# Substitutions in a minibinder against a Methylobacterium JAB domain-containing protein

Target sequence: MTRLAIPRRLLELCVAAADAALPHEEGGILLGSRDGRGDRFVRHVIGSGPGARRARTWLEVDHDWQNRRIRDLADRGGDVAFLADWHSHPDATDAALSRLDVATLAKLAGFTPLGCPDPAMMILFRGADGWRAGAWRLAPGARRPRGVAPVGVEVVDEVTP

Starting binder, 83 residues: MIKVEVIVEKDGSILVYYNDDGEPEYFIYLYDDGELEVETNDDEVLLEGKGEKYIKYFELAKNSDKLSKDEIVEIVKKILKEV

This is the structural model for those sequences.
Amino acid sequence: MTRLAIPRRLLELCVAAADAALPHEEGGILLGSRDGRGDRFVRHVIGSGPGARRARTWLEVDHDWQNRRIRDLADRGGDVAFLADWHSHPDATDAALSRLDVATLAKLAGFTPLGCPDPAMMILFRGADGWRAGAWRLAPGARRPRGVAPVGVEVVDEVTP
Amino acid sequence: MIKVEVIVEKDGSILVYYNDDGEPEYFIYLYDDGELEVETNDDEVLLEGKGEKYIKYFELAKNSDKLSKDEIVEIVKKILKEV
């Protein structure tokens, strides 16, 4: 199982945004780098943008705003490969994907300019003790309907060398 | 506003039908072997089938960049009449 390594401070930014958007979905993009094993290392979190439209069960991001943010990060020389969509399911108690979520993964995987044929999706959901995260990718395979396979979310604490 | 989003994959296409309120209501899967499936966003299967007539819909969806938005909506409505 491949993993999505996310610094605790960045996961906390996603959680804070999701909490502030209640009862609606919130979300955005995870950027960073991948290694030769396909593990994903998150360096940046991007939100949905000022033009986003939010509902309890769907989210429409501000694509133009997000693209500008990606360009700005890339101009500063950061690791800005697309790794994953992230968004919240405020009424859910697990990380299950809707059909729209799976269709979104398929769209991202097929969008050649994005350059990410194996994108992940990280879902924030409400556990007993607060927000929790799970992640998915499209299951390996040629045919449909395509299922999903888990991606392990690893929270990393940044340490001084 | 009613719209259809088309996602083209190697062996198939996904048509996402958004109702007039902007909610994703139907997910239509069309495949190159003539298989078809229609689901709701909550995984309720409304139709499963296989037939030569569905290959025509697959070809139209694959080439949907050559169709108007209204033409794509009408294709989806025609499929949904079989539900």

The site on this JAB domain-containing protein has two parts. A helical stretch presents nonpolar L100, A103 and A106 between positively charged R99 and K107, and a loop carries R143, R144 and R146. The binder faces both with its strands and loops.

All structures and binding outcomes here are computed, and none has been measured. Each variant is made from, and compared with, the best design so far, called the parent.

## I7K

Does I7K impair binding to the target?

Prediction: Yes, severely. In the parent, I7 on the binder's first strand rests against target A103, A106 and K107. The variant has no reliable bound structure. Lysine probably fits poorly because it brings a charge onto a nonpolar patch, right beside another lysine.

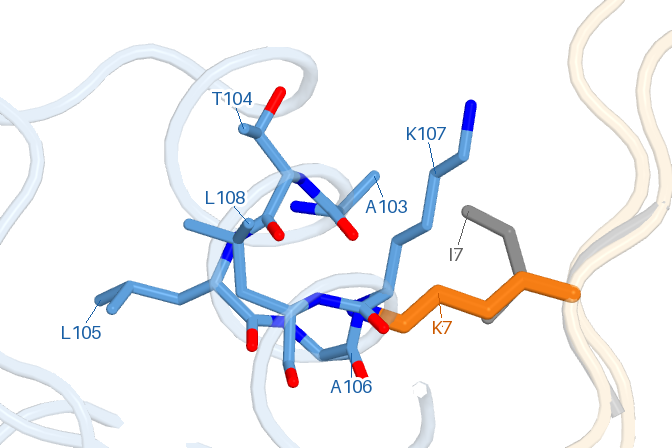
I7K laid onto the parent's pose near target A103, A106 and K107, with the old side chain gray, the new one orange and target residues blue. Here and below, any dashes link polar atoms that lie close in one sampled model; the text counts only contacts that most of the models share.

## D11N+V16W

Is the D11N+V16W variant a stronger binder than the parent?

Prediction: No, much weaker. The binder's loop residue D11 only grazes target A142 and R143, as V16 on the second strand does L100 and A103. After the substitutions, the binder cannot be placed with confidence. Tryptophan may be too bulky beside the target helix, but its effect cannot be separated from the lost charge at position 11.

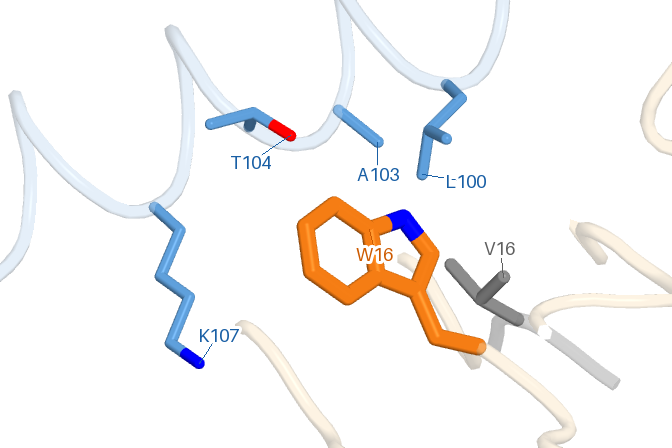
V16W beside target L100, A103, T104 and K107.

## I7Q

Is I7Q expected to enhance affinity or reduce it?

Prediction: To reduce it greatly. Where binder I7 packs against target A103, A106 and K107, glutamine yields no convincing complex. Since neutral glutamine fares as badly as lysine, charge alone is an unlikely explanation. The position appears to need nonpolar packing.

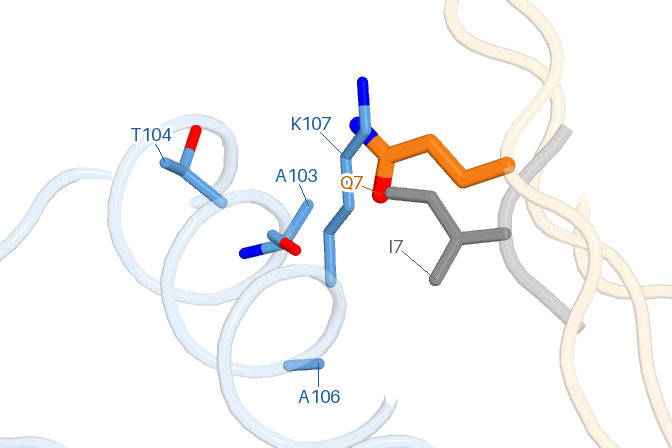
I7Q beside target A103, A106 and K107.

## E5K

Would E5K be a gain or a loss for binding?

Prediction: A large loss. E5, on the binder's first strand, forms a salt bridge with target K107 and lies along its side chain. The variant finds no dependable binding position, plausibly because an attraction has become a repulsion between two lysines.

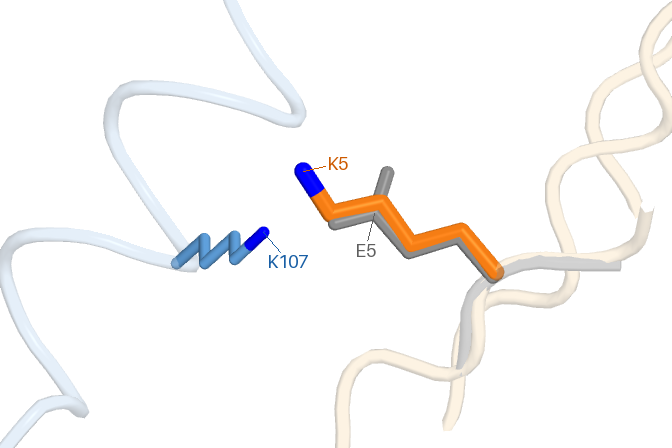
E5K laid onto the parent's pose beside target K107.

## E9Y+E23V+Y31Q

Does E9Y+E23V+Y31Q impair binding?

Prediction: No; binding is left about the same, and the parent stays. On the binder's first strand, position 9 trades a salt bridge with target R146 for packing against P145. On the third, position 31 trades packing against target R144 for a hydrogen bond to the backbone of R143. The loop substitution E23V removes a faint touch on target W58.

Elsewhere, binder Y29 gains a hydrogen bond to target R99 and packing against R144 and R146, while binder P24 leaves target L100 and binder N41 loses its hydrogen bonds to R99. These gains and losses may simply cancel.

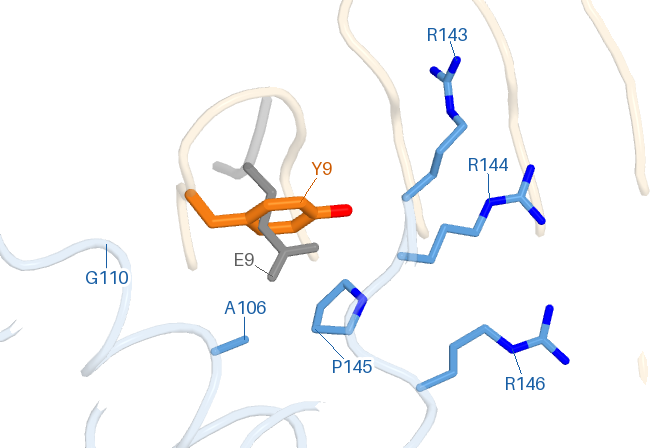
E9Y near target A106, P145 and R146.

## D43P

Does the D43P variant bind more strongly than the parent?

Prediction: No, far more weakly. D43, in a binder loop, lies against target R99 and pairs with its charge. With proline there, no trustworthy complex emerges. Proline removes the charge and restricts the backbone, which might also disturb the hydrogen bonds of nearby binder N41.

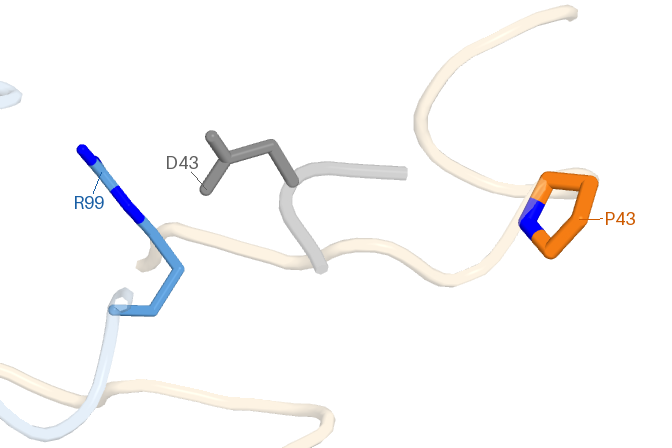
D43P laid onto the parent's pose beside target R99.

## I7L+E35T

Should we expect I7L+E35T to raise affinity or lower it?

Prediction: To lower it sharply. In the parent, binder I7 covers target A103, A106 and K107, and E35 on the fourth strand forms salt bridges with target R143 and R144. The variant's placement is too uncertain to read contacts from. Leucine stays nonpolar but branches differently, while threonine is shorter than glutamate and uncharged. Either change could be responsible.

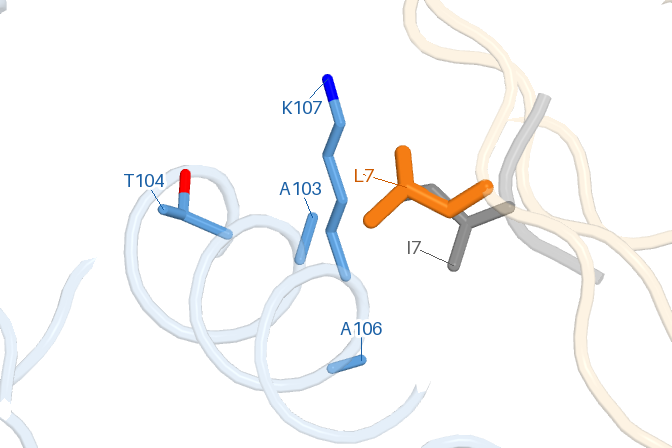
I7L beside target A103, A106 and K107.

## D33T

Would binding gain or lose from D33T?

Prediction: Neither, so the substitution is not kept. The binder's loop residue D33 forms salt bridges with target R143 and R144, whereas T33 makes no lasting contact. Binder D32 and E35 also engage these arginines in the parent, which may make this one acid dispensable.

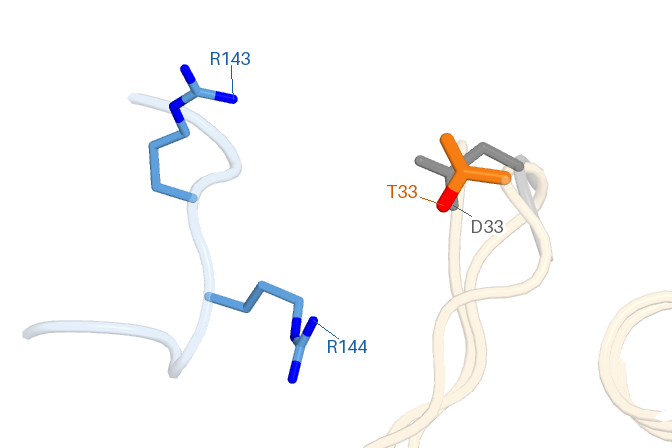
D33T near target R143 and R144.

## E9W+G12A

Does E9W+G12A impair binding to the target?

Prediction: No, it improves binding greatly, and this variant becomes the parent. Binder position 9 gives up its salt bridge with target R146, and the tryptophan settles against A106, L138 and P145. On the second strand, A12 reaches target P145, where glycine has no stable contact. Binder I14 also gains P145, and binder Y29 packs against target R99 and R146.

The broad indole ring seems to span a nonpolar surface between the target's helix and loop, of which the earlier tyrosine reaches only P145. Alanine may add both packing and backbone rigidity, so neither substitution can take sole credit.

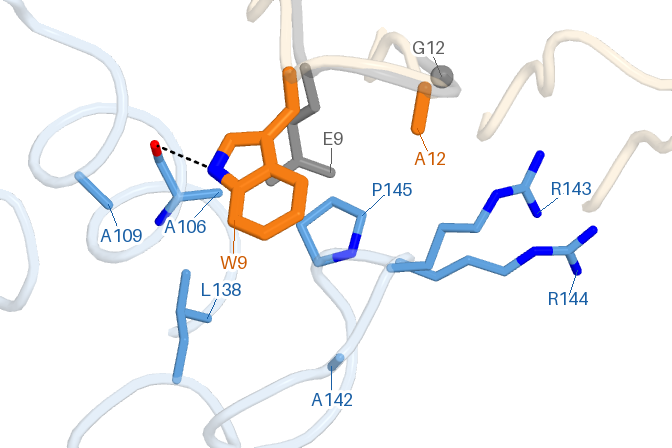
E9W+G12A with target A106, L138 and P145.

## A12W+F27M+E35R

Is the A12W+F27M+E35R variant a stronger binder than the new parent?

Prediction: No, much weaker. Three binder contacts are at stake: A12 with target P145, third-strand F27 with target R99, L100 and A103, and the salt bridge from E35 to target R144. No credible bound arrangement remains. Tryptophan may crowd P145, methionine lacks the flat ring, and arginine may repel R144, but the shares of blame are unknown.

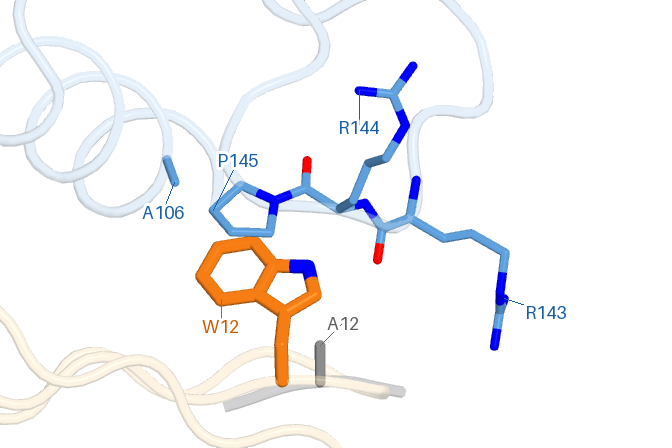
A12W near target A106, R143, R144 and P145.

## D33L+E35Q

Is D33L+E35Q expected to be affinity-enhancing or affinity-reducing?

Prediction: Reducing. Binder D33 and E35 both pair with target R144 in the parent. L33 makes no persistent contact, Q35 merely brushes R144, and binder D32 loses its salt bridge to target R143. Set beside D33T, this suggests that the acidic cluster can spare one member more easily than two, although the parent and the replacement differ, and E35 may simply matter more.

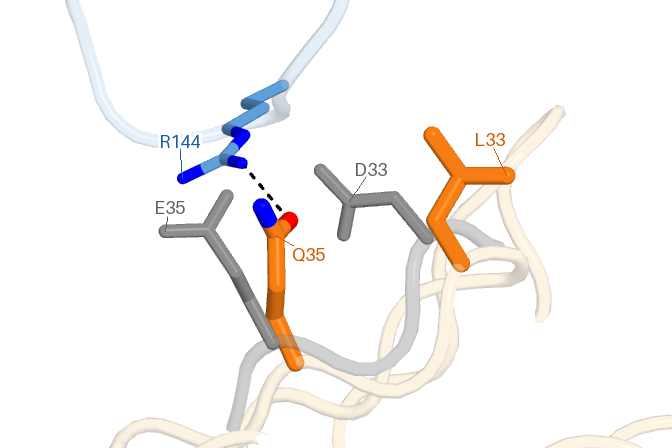
D33L+E35Q beside target R144.

## E48K+K56E+V76A

Would E48K+K56E+V76A be a gain or a loss for binding?

Prediction: A gain, and all three substitutions are carried forward. They lie on the binder's fifth strand, first helix and second helix, respectively. None holds a contact with the target before or after, so the contacts do not explain the result.

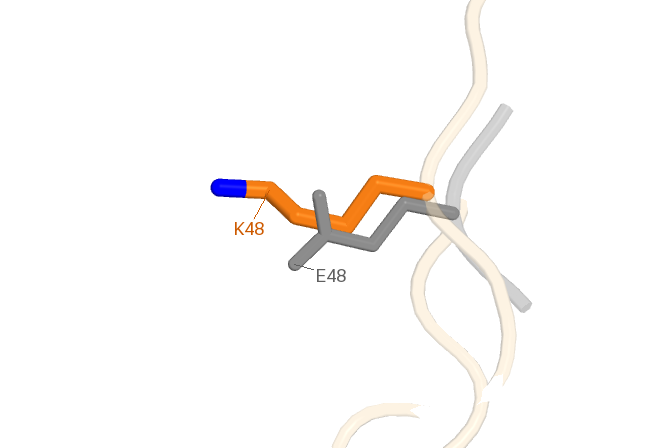
E48K, with no target residue close enough to be drawn.

## E23P+V83L

Does E23P+V83L impair binding?

Prediction: Yes, binding is impaired. In a binder loop, P23 lightly touches target W58 and L100, where E23 has no regular partner. The binder's terminal position 83 stays out of contact. Binder D43 gains packing against target R99, but binder D11, A12 and I14 lose their contacts with target R143, P145 and A103, respectively. Proline might shift how the sheet sits, though it is not tested alone.

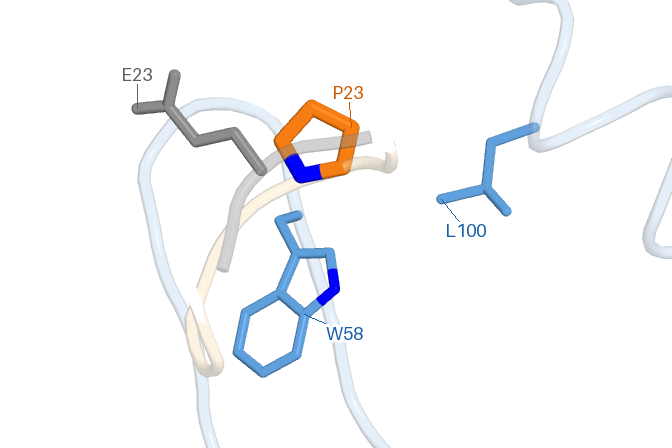
E23P near target W58 and L100.

## I7T+E37I

Is the I7T+E37I variant a stronger binder than the parent?

Prediction: No, far weaker. In this parent, binder I7 packs against target A103 and K107, while E37 on the fourth strand lies along target R146 and forms a salt bridge with it. The variant has no well-defined docking position. A smaller, more polar residue at position 7 would fit the earlier losses there, but removing the acid could matter too.

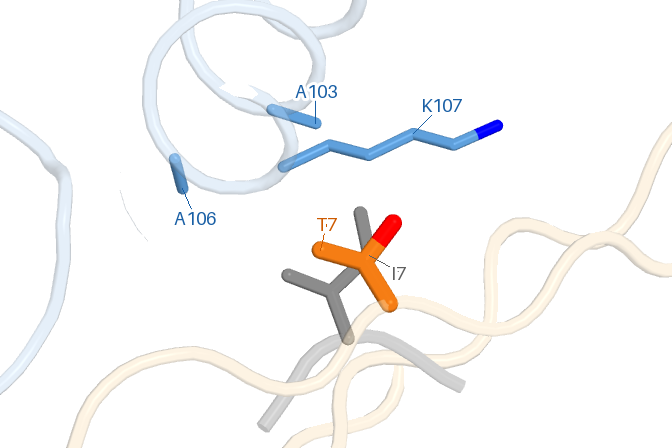
I7T beside target A103, A106 and K107.

## S13V

Is S13V expected to enhance affinity or reduce it?

Prediction: To enhance it, and the variant becomes the parent. Position 13, on the binder's second strand, has no sustained target contact as either serine or valine. Binder W9, however, now also packs against target R143 and R144. Valine favors strand conformations, so it may help indirectly by steadying the hairpin that carries W9.

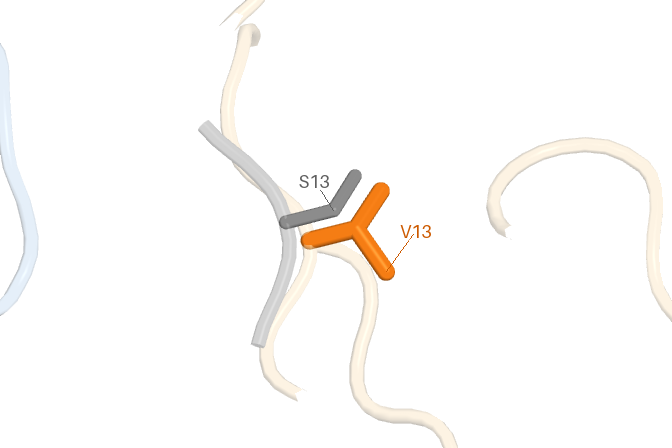
S13V, with no target residue close enough to be drawn.

## F27W

Would F27W be a gain or a loss for binding?

Prediction: A large loss, so the parent stands. Binder W27 meets the same target residues as F27: R99, L100 and A103. Around it, binder Y29 and T40 gain hydrogen bonds to target R99, and binder E35 gains a salt bridge with target R143. Yet binder A12, I14 and Y29 lose packing against target P145, A103 and R146, respectively. The larger ring may prop the sheet away from the target, at a cost that the new polar contacts do not repay.

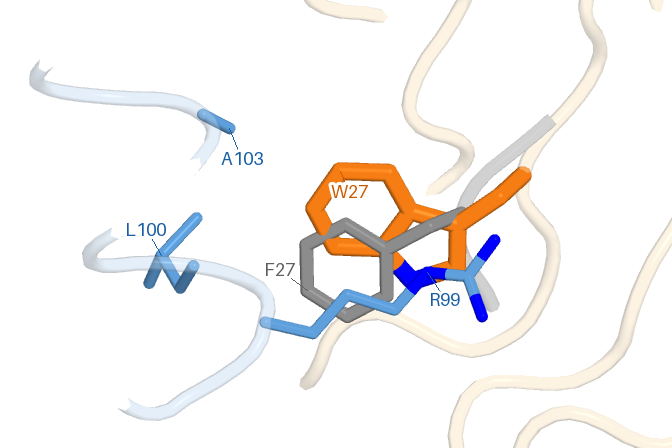
F27W beside target R99, L100 and A103.

## E9W+G12A+S13V+E48K+K56E+V76A

The best design overall carries these six substitutions. It has a confidently modelled interface and is predicted to bind far better than the starting binder.

Final sequence: MIKVEVIVWKDAVILVYYNDDGEPEYFIYLYDDGELEVETNDDEVLLKGKGEKYIEYFELAKNSDKLSKDEIVEIAKKILKEV

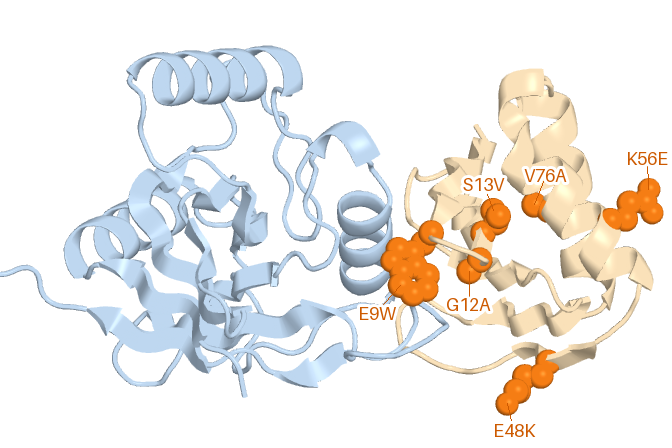
The whole final complex, with the target pale blue, the binder pale orange and side chains that differ from the start as orange spheres.

## What does this target want from a binder?

The predictions favor a closely fitted nonpolar center. Binder I7 and F27 cover the target helix around A103, while a large aromatic at position 9 and a small alanine at position 12, supported by I14, extend the packing to target L138 and P145. Valine is favored over serine at binder position 13, apparently as indirect support.

Around that center, the predictions favor acids facing the target's positive charges: binder E5 for K107, D43 for R99, D33 and E35 for R144, and E37 and E39 for R146. Single substitutions support E5 and D43 most directly, while D33 appears dispensable by itself. Binder N41 adds hydrogen bonds to the target backbone at R99 and L100.

They argue against polar residues at binder position 7, a positive charge at 5, proline at 43, tryptophan at 27, and removing both acids that face target R144. Extra bulk seems to help only where there is open surface to cover without displacing the packing around it.